# Varying an antibody against the TMPRSS11F SEA domain

The antibody Fv in this tutorial covers a sheet of strands on the SEA domain of human transmembrane protease serine 11F (TMPRSS11F), along with neighbouring loops and helical turns. This surface mixes exposed hydrophobic side chains with acidic and basic ones. None of these antibodies has been made or assayed, so every structure and binding effect is a prediction.

Target sequence: KSFYYLASFKVTNIKYKENYGIRSSREFIERSHQIERMMSRIFRHSSVGGRFIKSHVIKLSPDEQGVDILIVLIFRYPSTDSAEQIKKKIEKALYQSLKTKQLSLTINKPSFRLTPIDS

Starting antibody: VH: EVQLVESGGGLVQPGGSLRLSCAASGFTYRIIRDNWVRQAPGKGLEWVSWIISSGGLTYYADSVKGRFTISRDNAKNSLSLQMNSLRDEDTAVYYCAREYRPVYQYLSVVWGQGTTVTVSS VL: DIQMTQSPSSVSASVGDRVTITCRASQGIVYLVAWYQQKPGKAPKFLIYAAFMLQSGVPSRFSGSGSGTDFTLTISSLQPEDFATYYCLQLYNDPDTFGGGTKVEIK

The two are predicted to dock like this:
């Protein structure tokens, strides 16, 4: 069973560009792919790695100290599992990966939000 | 208790200019961007322009591009819209709207009460 | 630009009725629709972000759903204070664009 989550977080070591608002632009596409690869690095070798399917960046927005990322995260779990308990596992895996992995983009940990879709 | 108050509306002839202001008061969380949105009499809402909180990037609707200029004065916590070469179709109530990120939500928007611009010959 | 088509343009309903307003995008926008309520002579009020996320202070009788191109705003039990015009707004691709509005009238 696929569980979908809407997530957002701020990346502080990049600046917002006008073309991030244009979905077909090279700038949006390249940045989005970079972020999606980072999500794979965060989750695939974590406590939820066997459950992570993929992520999909849906919006890049300006923020005072960087760029806000809105993204869908998709995980596979038994249909009887609680979306809220899975959310806690995802959050734990994220925080552990941020402590132990070197990433080219700097995620502002306090800005991370995660919401089950269709819950 | 964030409040936005627009001012500077009025009656102007076609081809004329007006400068709208939007004063913000109260505390704000992280500001994402400020917007002008307008509504012609009896019509729906139309987005006009946004500016990011640093002031370094702006975006305009095609209908106003080249005629309107959005700006911010961060020291005074104010937003402005310079409107030049006004046309009859620019007649509307103009709202300022501030997008920000509250602690427990992804996005919130606060709106001013609006200021009326009438362009008539 | 992405076009947002709202229907119906108006609806008359009684207190207690379930009211559904729809909005269709000219292309897929995933979940990136917002809903606003506007009463005559007043500024718009932000109701829903990202198709389904209710804003703080908005009554629970309001809900949103949909993804891709088709979105709905539902008022489960219409109240007298819900007489207003409702707008959808797409936030997917610049420039932001509103739907044409749906006027909800109390019988």
């Amino acid at each position: 069973k696929s569980f979908y989550y809407l997530a957002s977080f701020k990346v502080t070591n990049i600046k917002y560009k006008e073309n991030y608002g244009i979905r077909s632009s090279r700038e949006f596409i390249e940045r989005s792919h970079q972020i999606e690869r980072m999500m794979s690095r965060i989750f695939r070798h974590s406590s939820v790695g066997g459950r992570f399917i993929k992520s999909h960046v849906i919006k890049l927005s300006p923020d005072e100290q960087g760029v806000d990322i809105l993204i869908v995260l998709i995980f596979r779990y038994p249909s009887t599992d609680s979306a809220e308990q899975i959310k806690k596992k995802i959050e734990k895996a994220l925080y552990q990966s941020l402590k132990t992995k070197q990433l080219s983009l700097t995620i502002n940990k306090p800005s991370f939000r995660l919401t089950p879709i269709d819950s | 208790e964030v409040q936005l108050v627009e001012s500077g509306g009025g009656l102007v002839q076609p081809g004329g200019s007006l400068r709208l202001s939007c004063a913000a008061s109260g505390f704000t969380y992280r500001i994402i961007r400020d917007n002008w949105v307008r509504q012609a009499p009896g019509k729906g809402l139309e987005w006009v322009s946004w500016i990011i909180s640093s002031g370094g990037l702006t975006y305009y609707a095609d209908s106003v591009k080249g005629r309107f200029t959005i700006s911010r004065d961060n020291a005074k916590n104010s937003l402005s819209l310079q409107m030049n070469s006004l046309r009859d179709e620019d007649t509307a109530v103009y709202y300022c709207a501030r997008e920000y990120r509250p602690v427990y939500q992804y996005l919130s928007v606060v709106w001013g009460q609006g200021t009326t611009v009438t362009v008539s010959s | 630009d992405i076009q947002m088509t709202q229907s119906p343009s108006s609806v008359s309903a009684s207190v207690g009725d379930r009211v559904t307003i729809t909005c269709r995008a000219s292309q897929g926008i995933v979940y990136l629709v917002a809903w606003y309520q506007q009463k005559p002579g007043k500024a718009p009020k932000f109701l829903i972000y990202a198709a389904f996320m209710l804003q703080s202070g908005v009554p629970s009788r309001f809900s949103g759903s949909g993804s891709g191109t088709d979105f709905t705003l539902t008022i489960s039990s219409l109240q007298p204070e819900d007489f207003a015009t409702y707008y959808c707004l797409q936030l997917y691709n610049d420039p932001d664009t509103f739907g044409g509005g749906t006027k909800v009238e109390i019988k």

Antibody residues carry the label HC (heavy chain) or LC (light chain), and unlabelled residues belong to the target. Numbering is sequential along each chain. Each mutant is compared with the parent sequence, meaning the best design so far.

## HC Ser53→Tyr / LC Tyr92→Val / LC Asn93→Tyr

HC Ser53 only grazes Glu64, while LC Tyr92 and LC Asn93 both lie against Arg23 and hydrogen-bond to it. The predicted effect of replacing all three is strongly negative.

LC Val92 holds Arg23 only by a backbone hydrogen bond, LC Tyr93 scarcely reaches it, and HC Tyr53 finds no steady partner. The antibody also shifts on the target. A loosened grip on Arg23 is a plausible cause.

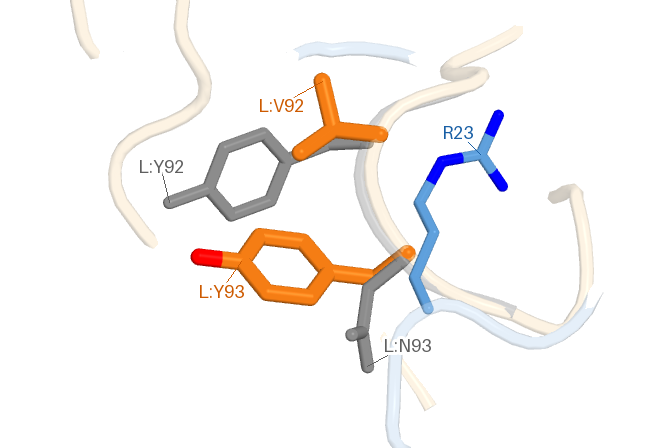
LC Tyr92→Val / LC Asn93→Tyr near Arg23, with the old binder laid onto the new pose, old side chains gray, new ones orange and target residues blue. Only one of the repeated predictions is pictured each time, with dashes for its possible hydrogen bonds; the text goes by what most predictions agree on, which may be fewer bonds.

## HC Arg30→Ser / HC Val103→Pro

HC Arg30 forms a salt bridge with Asp63 but sits near the like-charged Lys10. In CDR-H3, HC Val103 makes a backbone hydrogen bond to Arg113. This mutant is expected to be a weaker binder.

Both new residues make only glancing contact, and nearby HC Tyr106 loses hydrogen bonds to Leu6 and Thr115. Proline restricts the backbone and lacks an amide hydrogen, so it may disturb the loop.

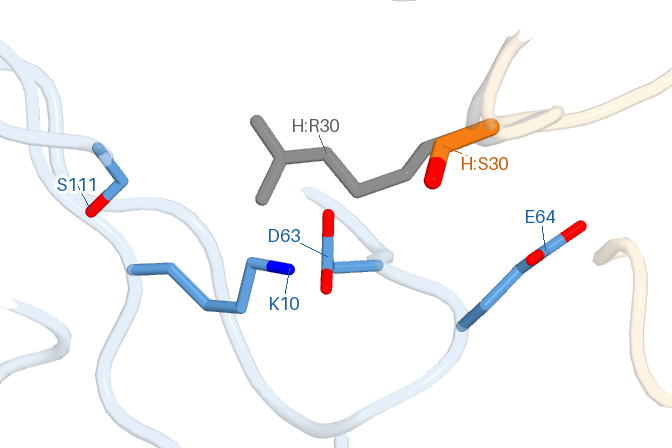
HC Arg30→Ser with target Lys10, Asp63, Glu64 and Ser111.

## HC Arg30→Ser

Here the arginine beside Asp63 and Lys10 is replaced alone. Predicted affinity is about the same, and the parent sequence stays.

HC Ser30 hydrogen-bonds to both residues, which may offset the lost salt bridge. This points to the proline as the liability in the previous mutant.

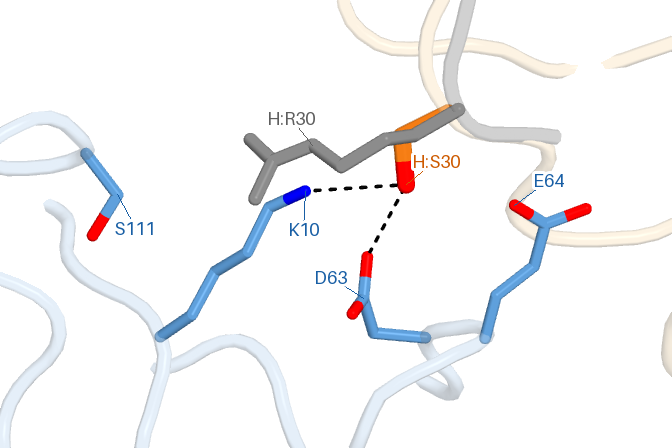
HC Arg30→Ser among target Lys10, Asp63, Glu64 and Ser111.

## HC Ile32→Lys / LC Leu91→Asp

HC Ile32, in CDR-H1, rests on Pro62, and LC Leu91, in CDR-L3, bonds through its backbone to Lys59. The pair is expected to help, and both mutations enter the parent sequence.

HC Lys32 keeps the Pro62 contact and adds a hydrogen bond to Ser61 and a salt bridge to Asp68. LC Asp91 keeps its backbone bond and settles against Lys59. Each places a charge near an opposite one, a likely benefit, though neither is tested alone.

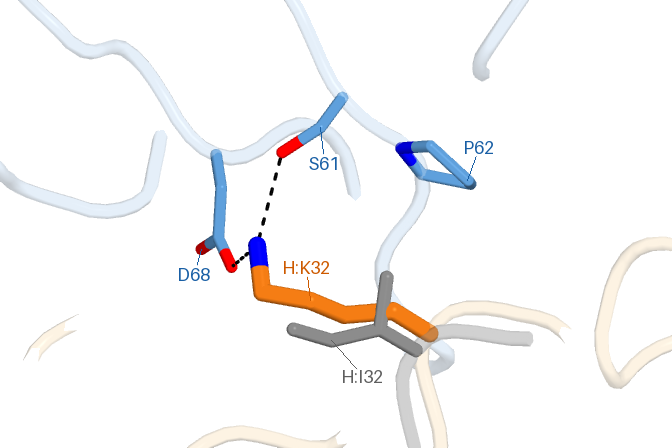
HC Ile32→Lys with target Ser61, Pro62 and Asp68.

## LC Leu32→Phe / LC Phe52→Trp / LC Asp91→Glu

LC Leu32 lies against Ile58 and Lys59, LC Phe52 against Leu6 and Ile117, and LC Asp91 against Lys59. With all three enlarged, predicted affinity is much lower.

LC Phe32 additionally reaches Leu70, but LC Trp52 has no stable contact and LC Glu91 keeps only the backbone bond. The added bulk may fit poorly against the sheet.

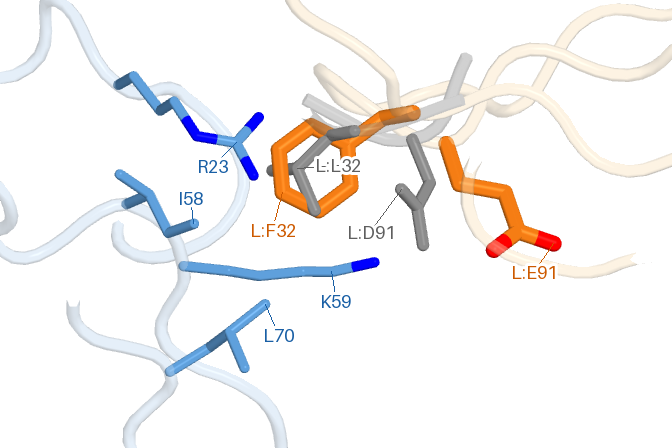
LC Leu32→Phe / LC Asp91→Glu with target Arg23, Ile58, Lys59 and Leu70.

## LC Phe52→Leu / LC Tyr92→Glu

Two aromatic residues are replaced: LC Phe52, which covers Leu6 and Ile117, and LC Tyr92, which lies along Arg23 and hydrogen-bonds to it. The mutant is far inferior by the score.

LC Leu52 just brushes Ile117, while LC Glu92 contacts Ile58 and forms a salt bridge with Arg23. The new charge pair apparently cannot make up for the missing rings.

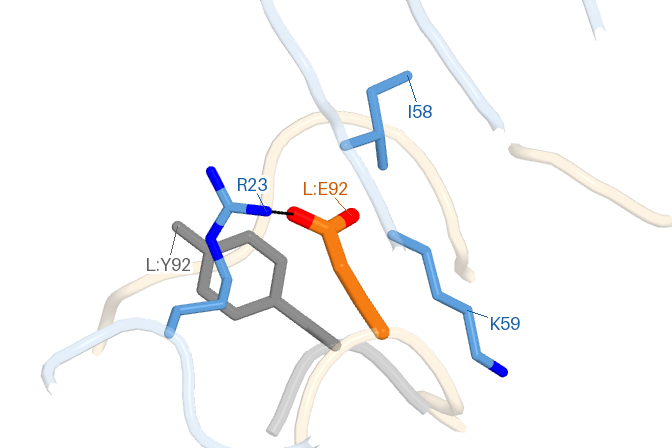
LC Tyr92→Glu with target Arg23, Ile58 and Lys59.

## HC Ser53→Arg / LC Tyr31→Leu / LC Asp94→Tyr

HC Ser53 sits at the edge of Glu64, LC Tyr31 covers Val72 and Ile117, and LC Asp94 pairs backbone to backbone with Gly21. Together, these mutations are expected to hurt.

HC Arg53 gains a salt bridge to Glu64, and LC Tyr94 adds a hydrogen bond to Tyr16. However, LC Leu31 makes little contact, and LC Phe52 also lets go of Ile117. The hydrophobic losses probably outweigh the polar gains.

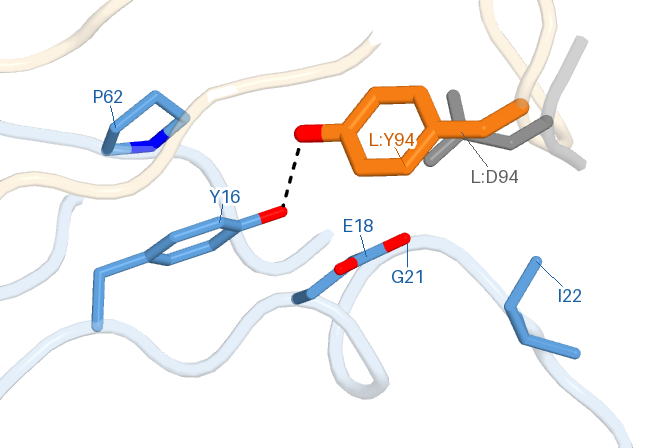
LC Asp94→Tyr with target Tyr16, Glu18 and Gly21.

## HC Ile31→His / HC Leu57→Ile / LC Asp91→Tyr

HC Ile31 hardly meets Glu64, HC Leu57 spans Tyr16, Lys17 and Glu18, and LC Asp91 contacts Lys59. The predicted effect is neutral, so nothing is carried forward.

HC His31 engages Glu64, HC Ile57 keeps the same partners, and LC Tyr91 retains the backbone bond. The charge of LC Asp91 thus seems dispensable, hinting that HC Lys32 matters more in the earlier pair.

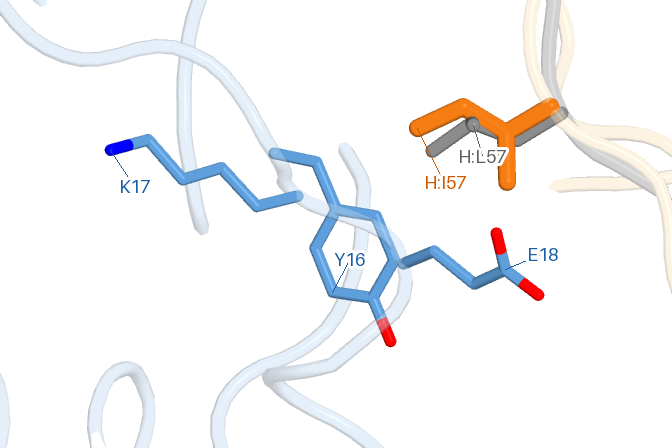
HC Leu57→Ile with target Tyr16, Lys17 and Glu18.

## HC Arg30→Ser / HC Tyr106→Asn / LC Phe52→Leu

In this parent sequence, HC Arg30 lies near Lys10, HC Tyr106 rests on Ser8 and Leu70 and bonds to Ser61, and LC Phe52 covers Leu6 and Ile117. Predicted affinity is slightly lower for the mutant.

HC Asn106 loses the tyrosine's contacts, LC Leu52 keeps only Ile117, and HC Ser30 bonds to Lys10 and Glu64, perhaps compensating. The mild decline suggests that LC Tyr92→Glu contributes much of the large loss seen earlier with LC Leu52.

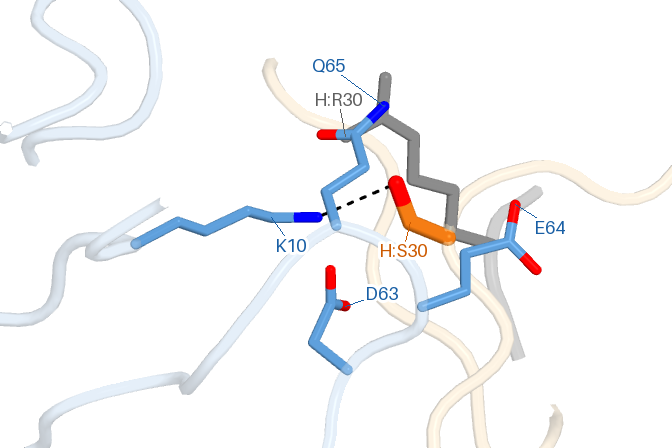
HC Arg30→Ser with target Lys10, Asp63, Glu64 and Gln65.

## LC Tyr49→Glu

LC Tyr49 is a framework residue with no lasting target contact. The mutant is expected to be a much weaker binder.

The glutamate makes no steady contact either, so direct contacts do not explain the result. HC Lys32 and HC Arg101 lose some hydrogen bonds, suggesting that the tyrosine may support the binding loops.

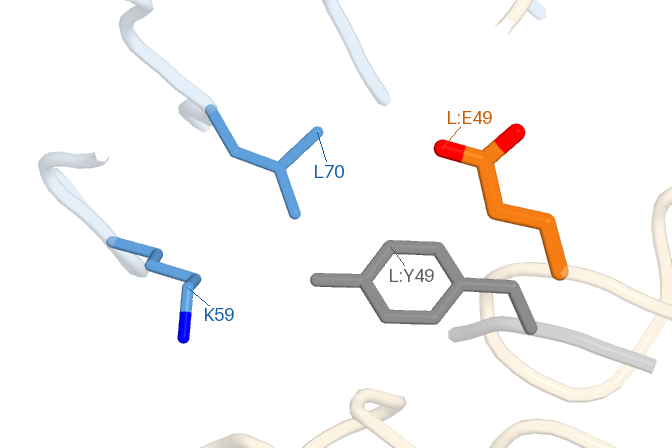
LC Tyr49→Glu with target Lys59 and Leu70.

## HC Arg33→Lys / HC Gln105→Glu / LC Val30→Glu

HC Arg33 leans on Pro62, HC Gln105 has no steady partner, and LC Val30 touches Ile58. The predicted effect is slightly positive, and this mutant becomes the parent sequence.

LC Glu30 keeps Ile58 while adding a salt bridge to Arg23 and a hydrogen bond to His56. HC Lys33 stays on Pro62, and HC Glu105 skims Arg113. Better charge matching may contribute, but no single mutation can be credited.

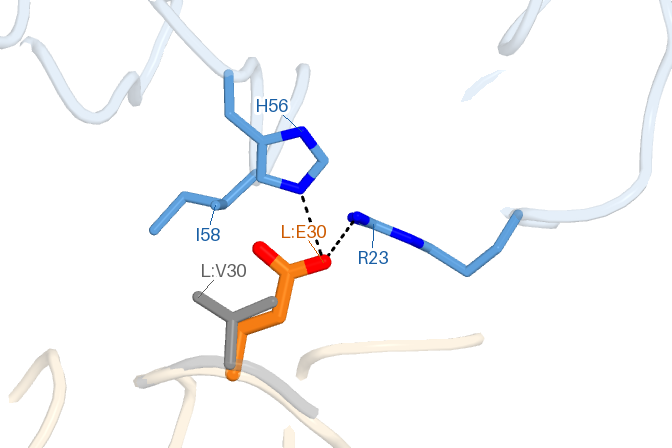
LC Val30→Glu with target Arg23, His56 and Ile58.

## HC Tyr104→Asp / LC Glu30→Ser

HC Tyr104 has only marginal contact with Arg113, whereas LC Glu30 engages Arg23, His56 and Ile58. By the score, the mutant is level with the parent sequence, which is retained.

HC Asp104 remains peripheral, and LC Ser30 keeps only Ile58. The glutamate's polar contacts may be worth little, as is common for exposed salt bridges, or the new aspartate may offset their loss.

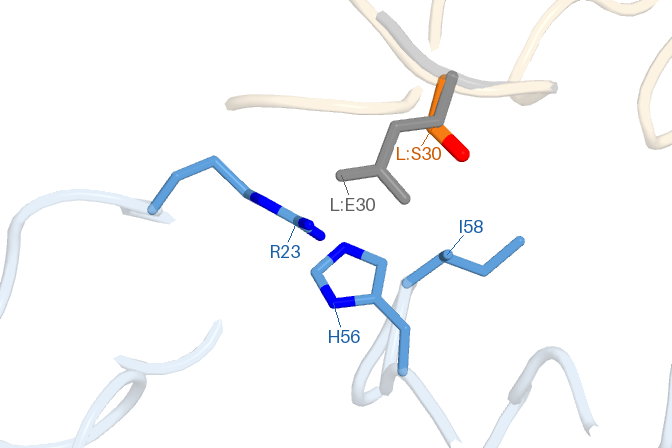
LC Glu30→Ser with target Arg23, His56 and Ile58.

## HC Arg30→Ser in the current parent sequence

HC Arg30 now presses against Lys10 while bridging to Asp63. Serine is expected to help slightly, and it is carried forward.

HC Ser30 hydrogen-bonds to Asp63, and HC Arg101 gains contact with Lys10. Relief of charge repulsion is a possible reason. The same mutation is neutral in the starting antibody, so its value appears to depend on its surroundings.

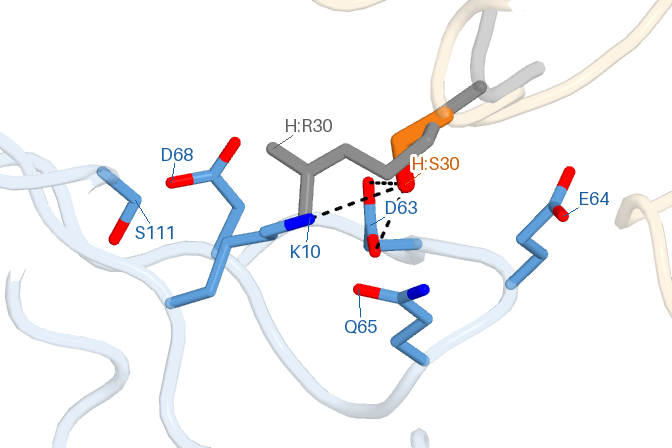
HC Arg30→Ser with target Lys10, Asp63, Glu64 and Asp68.

## HC Tyr104→Glu / LC Leu32→Ile

HC Tyr104 grazes Arg113, and LC Leu32 sits on Ile58 and Lys59. Predicted affinity hardly moves, and neither mutation is kept.

Both replacements have the same partners as before. Isoleucine probably fills leucine's role, while an acid again fails to pair firmly with Arg113.

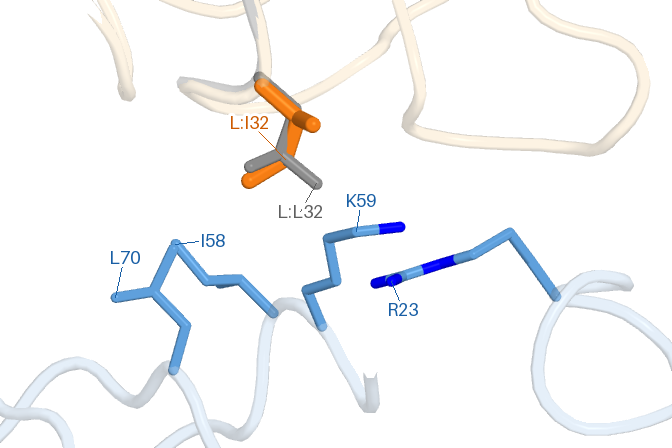
LC Leu32→Ile with target Arg23, Ile58, Lys59 and Leu70.

## HC Tyr59→Phe / HC Val103→Asp

HC Tyr59 lightly touches Glu18, and HC Val103 bonds through its backbone to Arg113. No appreciable change in binding is expected, so the parent sequence stands.

HC Phe59 stays marginal, and HC Asp103 preserves the bond that proline loses. The backbone seems to matter more here than the side chain.

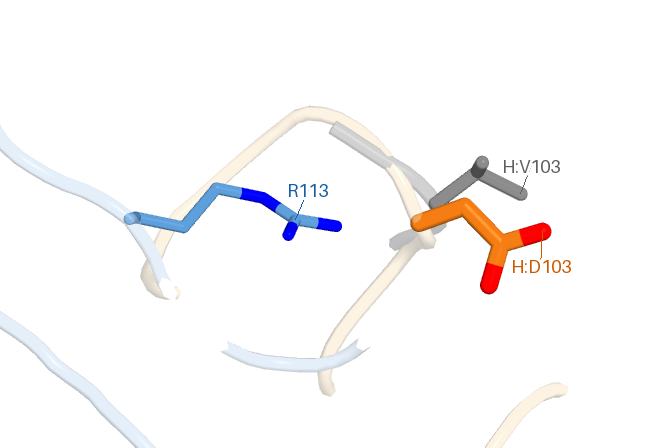
HC Val103→Asp with target Arg113.

## The resulting antibody

The best design overall carries HC Arg30→Ser / HC Ile32→Lys / HC Arg33→Lys / HC Gln105→Glu / LC Val30→Glu / LC Leu91→Asp. It is far superior to the start by the score, and its interface is predicted with confidence.

Final sequence: VH: EVQLVESGGGLVQPGGSLRLSCAASGFTYSIKKDNWVRQAPGKGLEWVSWIISSGGLTYYADSVKGRFTISRDNAKNSLSLQMNSLRDEDTAVYYCAREYRPVYEYLSVVWGQGTTVTVSS VL: DIQMTQSPSSVSASVGDRVTITCRASQGIEYLVAWYQQKPGKAPKFLIYAAFMLQSGVPSRFSGSGSGTDFTLTISSLQPEDFATYYCLQDYNDPDTFGGGTKVEIK

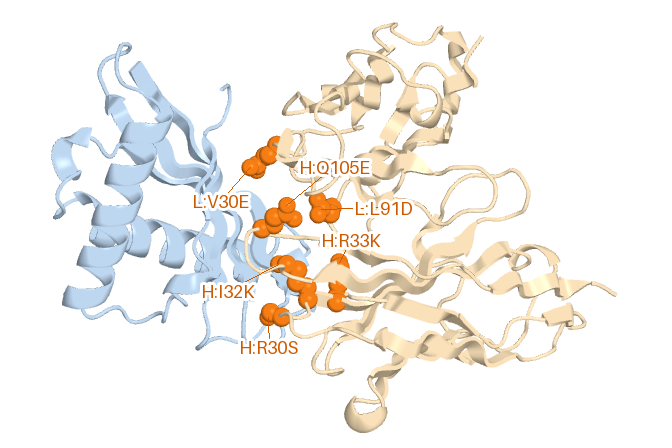
The final complex, with the target pale blue, the antibody pale orange and side chains that differ from the start as orange spheres.

## What this target wants from a binder

Around the target's acidic stretch, the predictions favor a long, positive side chain such as HC Lys32, which crosses Pro62 and joins HC Arg101 in pairing with Asp68. Near Lys10, the small, polar HC Ser30 matches or slightly surpasses arginine. HC Leu57 and HC Tyr106 supply further packing.

On the light chain, the predictions favor aromatic rings: LC Tyr31 and LC Phe52 on the hydrophobic patch around Ile117, and LC Tyr92 against Arg23, with LC Asn93 bonding alongside. A medium aliphatic residue such as LC Leu32 suits Ile58 and Lys59. The acids LC Glu30 and LC Asp91 fit their basic neighbours but appear replaceable.

The changes to avoid, by these predictions, are removing those rings, enlarging several light-chain contact residues together, replacing HC Val103 with proline, and putting an acid in place of framework LC Tyr49. A new salt bridge does not ensure higher predicted affinity when existing packing is given up.